Student: What is the target, and where is its site?

Tutor: It is an MIT domain-containing protein from Lecanorineae, possibly just one domain of it. The site is a mostly helical surface mixing hydrophobic and charged side chains. Every structure and outcome here is computed, not measured.

Student: The target sequence is: MASLIYDSRKEILSEALHKAENAVFFDDRGNYADAIRAYGSSCALLGQVMRTTLKSVDRATVETIRTSYIKRIYELQGSLGPMSPRF

The starting binder, a 91-residue minibinder and our first parent sequence, is: SEEEEEEEEELEEDFPMLLAIGLILASLTAGKMPVDRVARKIAAGGGSKKLKKRLKRLKKRYKKKFKREMKIVKRAFRRLERHELRRLARQ

Backbone model:
Amino acid sequence: MASLIYDSRKEILSEALHKAENAVFFDDRGNYADAIRAYGSSCALLGQVMRTTLKSVDRATVETIRTSYIKRIYELQGSLGPMSPRF
Amino acid sequence: SEEEEEEEEELEEDFPMLLAIGLILASLTAGKMPVDRVARKIAAGGGSKKLKKRLKRLKKRYKKKFKREMKIVKRAFRRLERHELRRLARQ
């Protein structure tokens, strides 16, 4: 438990950013389906980071990042036509 | 250089530097960068080499778009760095 909270915070954030890098790559190439999946995976991991012990400023920063990716998911879903809006 | 004081025992992947990367990636999709927030996180992280390599890779991949955003970040970072040095000099 403590090890997961202590170690995984940085690991989860790093993985979330790896997913986001892939998402931006797919987005730039016009592969919106893969971009949406990668953004979604990143957002899920960012949500986990937000549940850890963070300074107010750091939590707000993670929230800002996550919100930006969610907004992009909605924009891309509109470009692909009807997709499941469960995200 | 002072020394890698014991204060930086958890240096491997500085959390502030990861946040800076996240903000930069977000700005690539939104077209607007929260420059002050990014610069503060970079300053707080002490400029990790590992993170700089990752930023280099992103810059190479998104040359035109990333180039513009990174120029803005560099300007803000240098402004903040001078302010931080002045603050420390007062103490």
């Amino acid at each position: 438990m403590a090890s997961l909270i202590y170690d995984s915070r940085k690991e989860i954030l790093s993985e979330a950013l790896h997913k986001a890098e892939n998402a931006v790559f797919f987005d730039d190439r016009g592969n919106y389906a893969d971009a949406i999946r990668a953004y979604g995976s990143s957002c899920a991991l960012l949500g986990q980071v937000m549940r850890t012990t963070l300074k107010s400023v750091d939590r707000a920063t993670v929230e800002t990042i996550r919100t930006s990716y969610i907004k992009r998911i909605y924009e891309l879903q509109g470009s692909l036509g009807p997709m499941s809006p469960r995200f | 250089s002072e020394e890698e004081e014991e204060e930086e025992e958890e240096l491997e992947e500085d959390f502030p530097m990861l946040l800076a990367i996240g903000l930069i990636l977000a700005s690539l999709t939104a077209g607007k960068m929260p420059v002050d927030r990014v610069a503060r996180k970079i300053a707080a992280g002490g400029g990790s080499k590992k993170l700089k390599k990752r930023l280099k890779r992103l810059k190479k991949r998104y040359k035109k778009k990333f180039k513009r955003e990174m120029k803005i970040v560099k300007r803000a970072f240098r402004r903040l760095e001078r302010h931080e040095l002045r603050r420390l000099a007062r103490q």

In the binder's first helix, L23 rests against target T61 and I65, and A26 grazes target S68 and Y69; second-helix K65 has no steady contact. What happens to predicted binding with L23T, A26R and K65R?

Tutor: It likely goes down, so the parent stays. No reliable pose emerges, leaving the changes hard to judge individually.

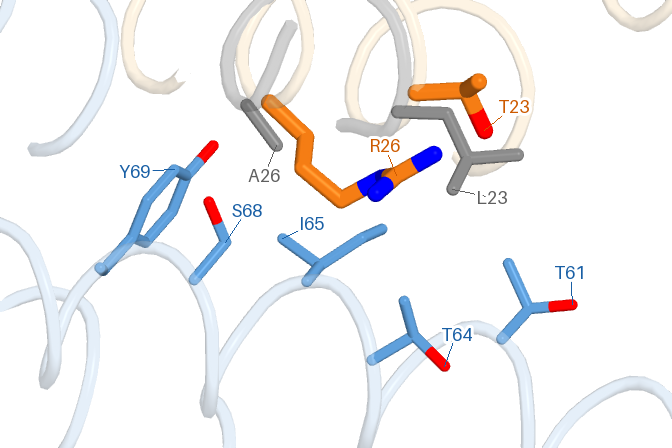
A26R and L23T near target T61, I65, S68 and Y69, with old side chains gray, new ones orange and target residues blue. These views use one predicted model apiece and draw its polar contacts as dashes; the text goes by what most predictions agree on, which may be fewer bonds.

Student: In the first helix, F15 lies against target R9, K10, L13, L54 and D58, and T29 against target Y39 and R72. Are F15N and T29V likely to hurt?

Tutor: Yes, predicted binding falls sharply, with no dependable pose. Polar asparagine may suit the phenylalanine's hydrophobic neighbors poorly, though T29V could contribute.

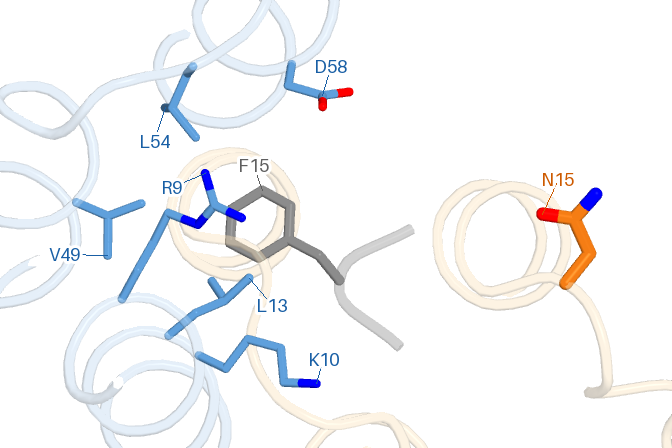
F15N, laid onto the parent's pose, near target R9, L13 and L54.

Student: In the second helix, R54 hydrogen-bonds to target S14's backbone and pairs with target E21. Y62 lies along target V24, F25 and D28, bonding to the backbone there. Are R54L and Y62I expected to gain affinity?

Tutor: No, predicted affinity drops and the pose is uncertain. Neither new side chain can hydrogen-bond, which may explain it.

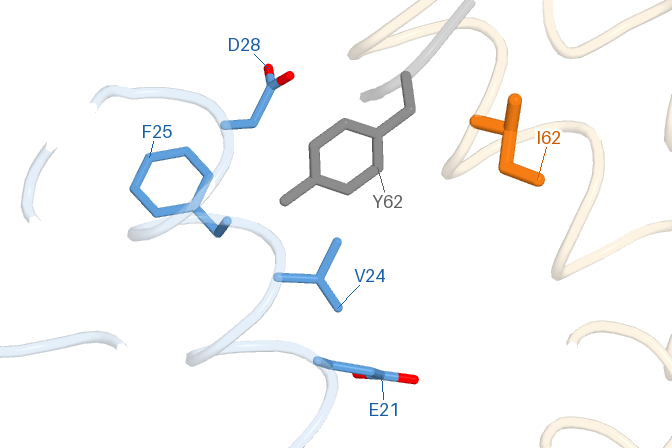
Y62I, laid onto the parent's pose, near target V24, F25 and D28.

Student: First-helix P16 has no steady contact. What happens if we go with P16Q?

Tutor: Predicted binding improves, making this the parent sequence. Q16 hydrogen-bonds to target D58, and binder E12 gains a salt bridge to target K55, although binder G22 loses its backbone bond to target Y69. Removing proline may also steady the helix.

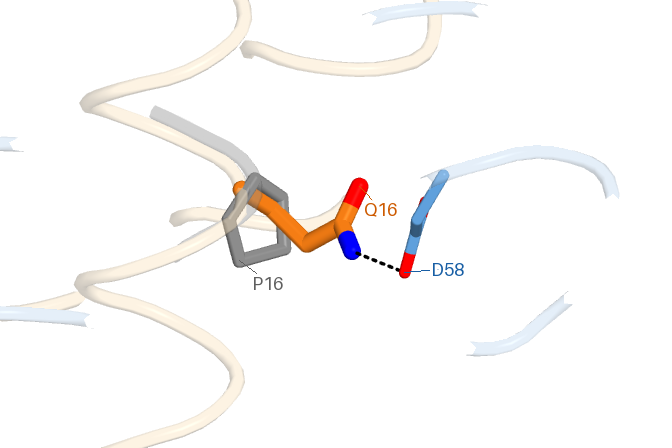
P16Q beside target D58.

Student: E12 forms salt bridges with target R9 and K55, near the like-charged target D58. Is E12D worth synthesizing, going by predicted binding?

Tutor: Probably not; predicted binding looks unchanged, so E12 stays. The shorter aspartate keeps only the K55 bridge, which apparently suffices.

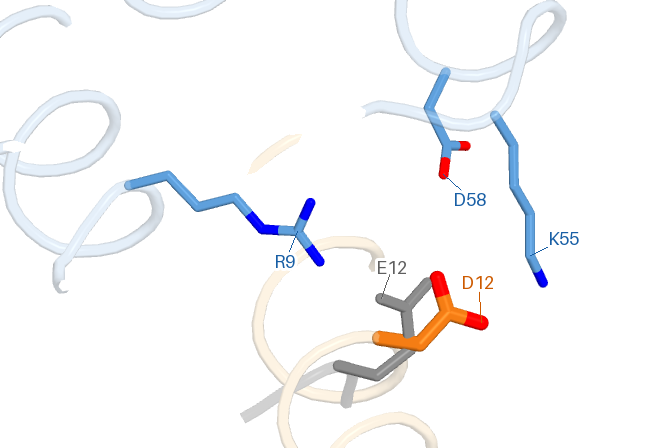
E12D with target R9, K55 and D58.

Student: Neither first-helix E8 nor second-helix E84 has a steady contact. What happens with E8I and E84D?

Tutor: Predicted binding goes up, and both enter the parent. I8 settles against target A2 and Y6, while D84 finds no steady partner here. The added hydrophobic contact is a plausible cause, but this step doesn't isolate it.

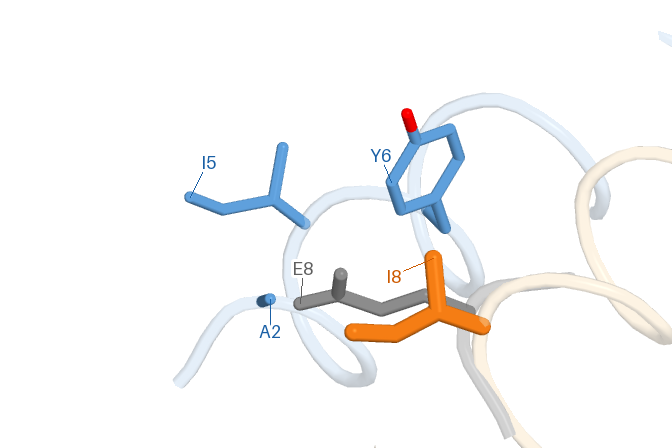
E8I with target A2, I5 and Y6.

Student: F15 now contacts target R9, L13, V49, L54 and D58, while R54 hydrogen-bonds to target S14 and H18. Are F15L and R54E likely to hurt?

Tutor: Yes, they are predicted to, and are dropped. The smaller leucine only skims the ring's patch, and E54 puts negative charge near target E21. Looser packing or repulsion could be responsible.

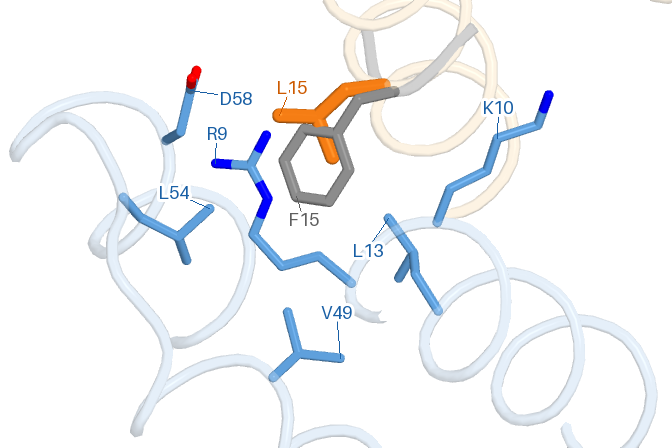
F15L with target R9, L13, V49, L54 and D58.

Student: First-helix L25 sits against target L17 and E21. Is L25Y predicted to be a gain-of-affinity substitution?

Tutor: No, it reduces predicted affinity. Tyrosine also reaches target A20 and Y69, but binder F15 loses target D58 and binder R54 loses its bonds to target S14. The bulkier ring may unsettle the fit elsewhere.

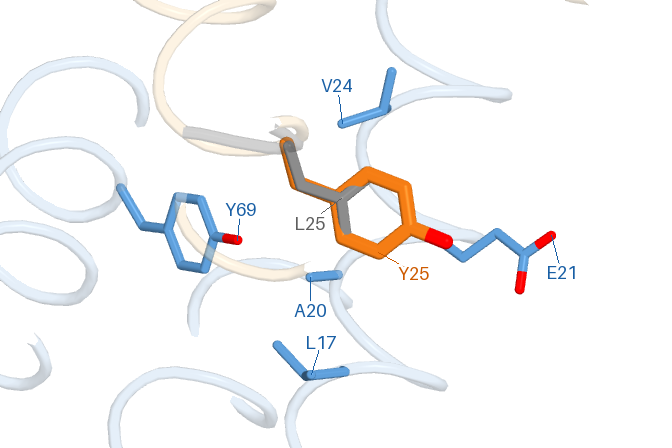
L25Y with target L17, A20, E21 and Y69.

Student: L11 contacts target S3, Y6 and K10; Q16 bonds to target D58, and R54 to target S14 and H18. What if we go with L11E, Q16G and R54K?

Tutor: Predicted binding gets weaker. E11 trades hydrophobic packing for a like charge near target D7, and G16 loses the hydrogen bond. Those costs seem to outweigh K54's salt bridge with target E21.

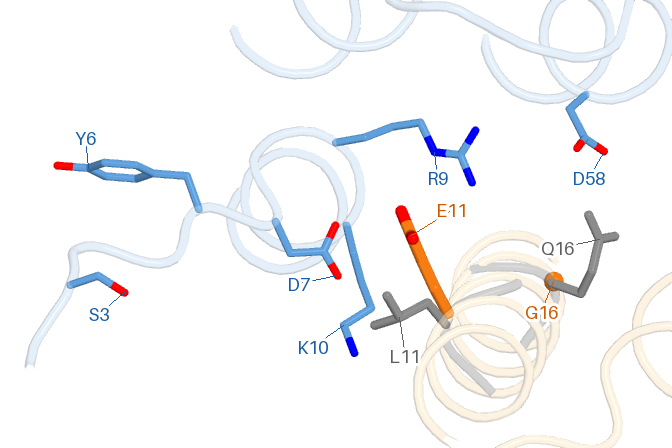
L11E and Q16G with target S3, Y6, D7, K10 and D58.

Student: First-helix A30 just brushes target S68. Is A30I worth making?

Tutor: Probably not; predicted binding is about the same, and alanine stays. I30 leans on target S68, but binder A26 loses its backbone bond to that serine, perhaps cancelling any benefit.

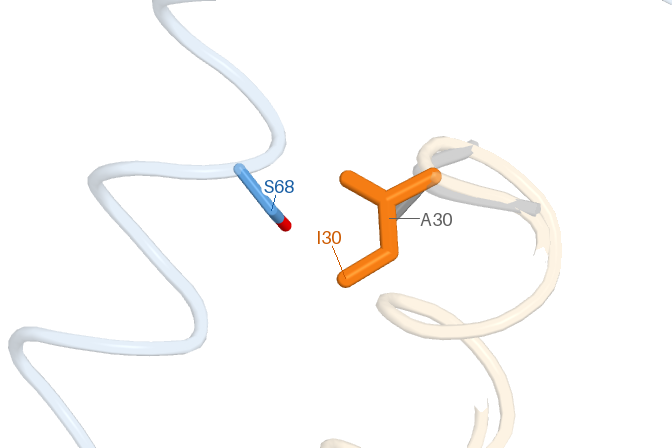
A30I beside target S68.

Student: I8 touches target A2 and Y6, F15 covers the patch around target L13, and K41 pairs with target D58. What happens with I8M, F15M and K41S?

Tutor: Predicted binding stays put, and so does the parent. M8 keeps target Y6, M15 contacts target R9, K10 and L13, and S41 loses the salt bridge. Flexible, hydrophobic methionine seems a tolerable substitute, and that bridge may be dispensable.

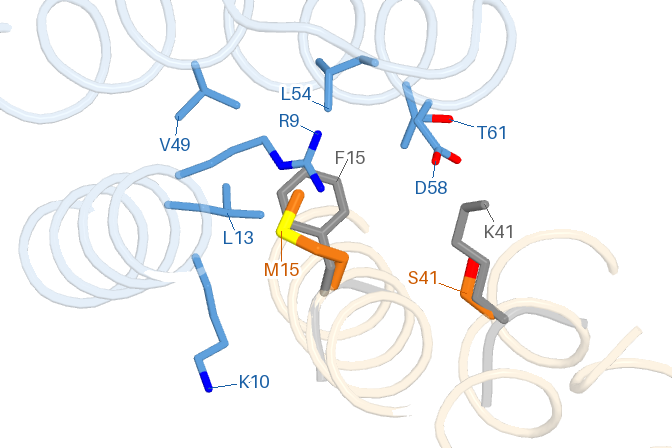
F15M and K41S with target R9, K10, L13 and D58.

Student: L23 still rests against target T61 and I65. Is L23A likely to hurt?

Tutor: Yes, predicted binding is far weaker. Alanine hardly reaches target I65, and binder K41's bridge to target D58 disappears. This spot appears to need leucine's hydrophobic bulk, consistent with the earlier loss involving L23T.

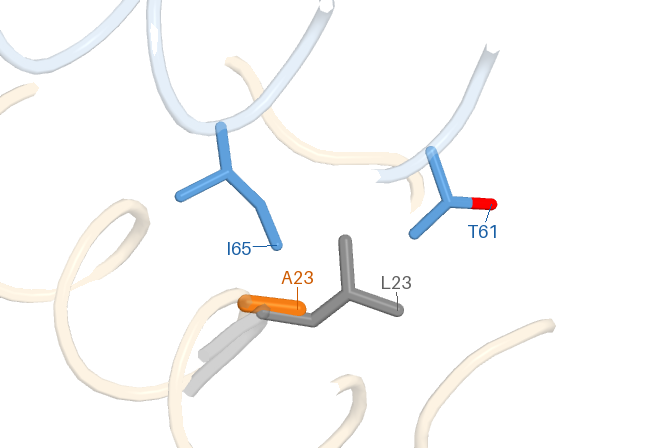
L23A with target T61 and I65.

Student: E12 pairs with target R9, first-helix L18 spans target K10, L13, S14 and L17, and R54 bonds to target S14 and H18. Are E12L, L18N and R54Q expected to gain affinity?

Tutor: No, predicted affinity falls steeply. L12 and Q54 have no steady contacts, and N18 keeps only target L13 and L17. Lost polar bonds and an amide placed against leucines could each contribute.

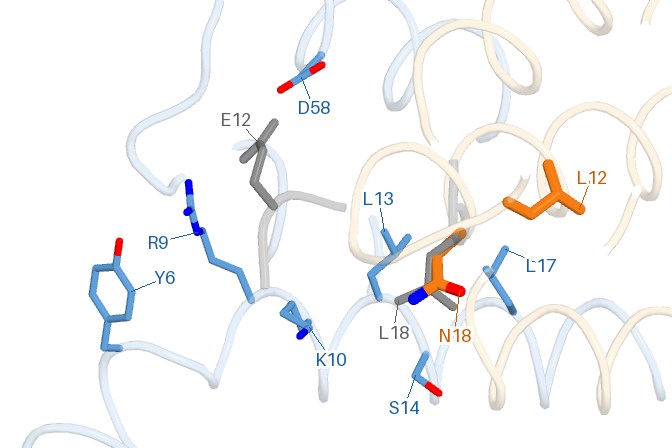
L18N and E12L with target R9, K10, L13, S14 and L17.

Student: E7, early in the first helix, touches target S3. What if we go with E7V?

Tutor: Nothing really; predicted binding is roughly unchanged, so E7 stays. Valine only grazes the serine, suggesting this edge contact matters little.

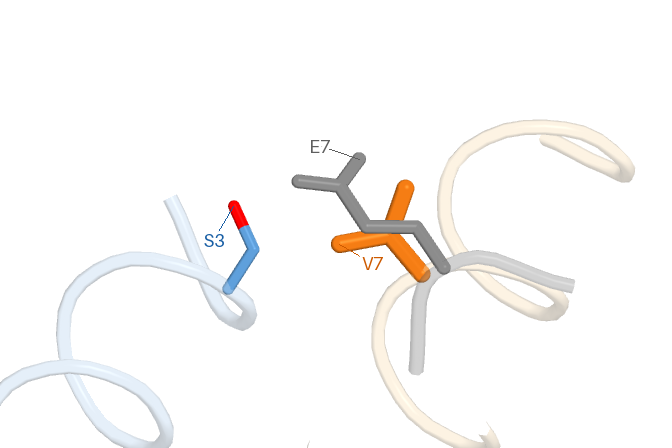
E7V beside target S3.

Student: L18 still spans target K10, L13, S14 and L17. Is L18Y worth synthesizing?

Tutor: No, it is predicted to bind more weakly. Tyrosine keeps those neighbors and hydrogen-bonds to target S14, but binder R54 loses its bonds to that serine, and binder D14 its packing against target K10. The ring may crowd a space that suits leucine.

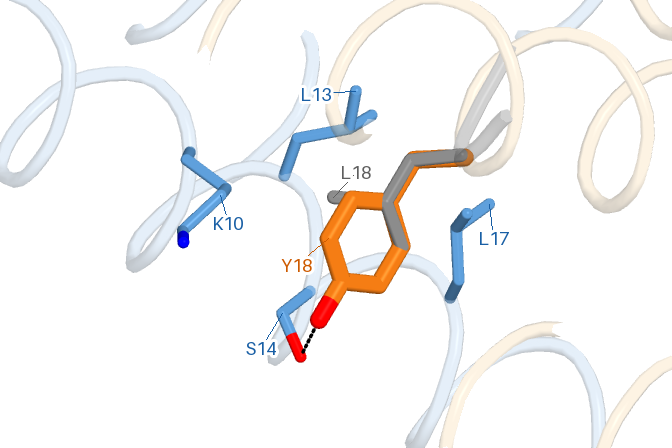
L18Y with target K10, L13, S14 and L17.

Student: First-helix D14 touches and pairs with target K10; second-helix K53 and F66 have no steady contacts. What happens with D14E, K53R and F66Y?

Tutor: Predicted binding goes up greatly, and all three enter the parent. E14 keeps the salt bridge, R53 has no steady partner, and Y66 meets target V24 and D28. Binder G22 regains its bond to target Y69 and binder L25 reaches target A20 and V24, though K41's bridge and R54's backbone bond go. Better seating around target V24 may explain the gain, but no single change can take the credit.

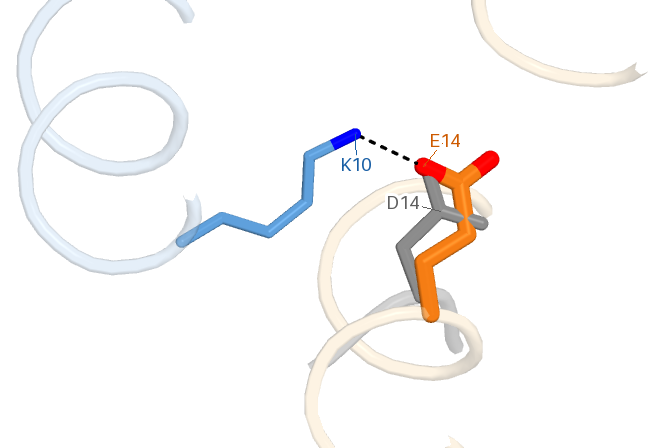
D14E beside target K10.

Student: First-helix E6 has no steady contact, and E7 now only brushes target S3. Are E6L and E7D likely to hurt?

Tutor: Yes, predicted binding drops sharply. Neither new residue holds the target, yet the pose shifts: binder G22 loses target Y69, L25 loses target V24, and K32 loses target R72. The local contacts don't explain why.

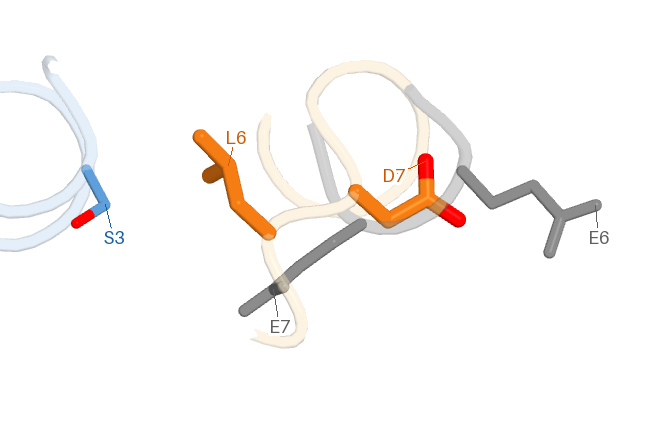
E7D and E6L near target S3.

Student: Which design is best overall?

Tutor: The one carrying E8I, D14E, P16Q, K53R, F66Y and E84D, predicted to bind far better than the start: SEEEEEEIEELEEEFQMLLAIGLILASLTAGKMPVDRVARKIAAGGGSKKLKRRLKRLKKRYKKKYKREMKIVKRAFRRLERHDLRRLARQ

In its confidently modelled complex, the second helix also contributes F77 against target L17 and H18, and salt bridges from K63, K74 and D84 to target D28, E21 and K10, respectively.

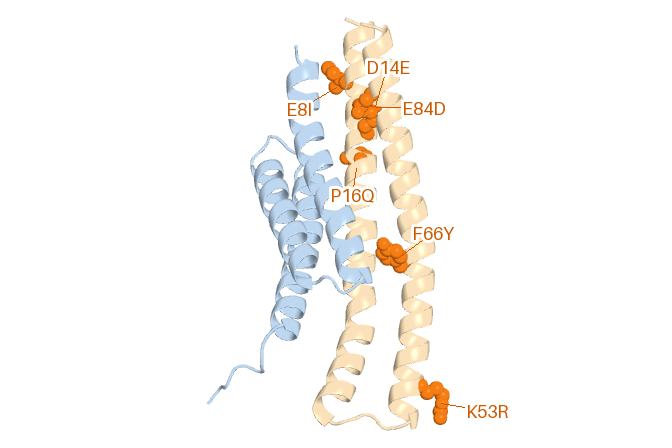
The final complex, with target pale blue, binder pale orange and side chains differing from the start as orange spheres.

Student: So what does this target want from a binder?

Tutor: The predictions favor a hydrophobic first-helix stripe: L23 against target T61 and I65, L18 and F15 around target L13, and L25 near target V24. Leucine beats alanine at binder position 23 and tyrosine at 18 and 25. Position 15 seems to want a large nonpolar side chain, phenylalanine or perhaps methionine.

Around that stripe, they favor Q16 bonding to target D58 and acids at binder positions 12 and 14 facing target R9, K55 and K10. Hydrophobic residues at 8 and 11, and Y66, look useful, though none is tested alone. Every variant replacing R54 fares worse, always alongside other changes.

They argue against shrinking the stripe or making it polar, adding acids near target D7 or E21, and assuming that extra contacts always raise predicted affinity.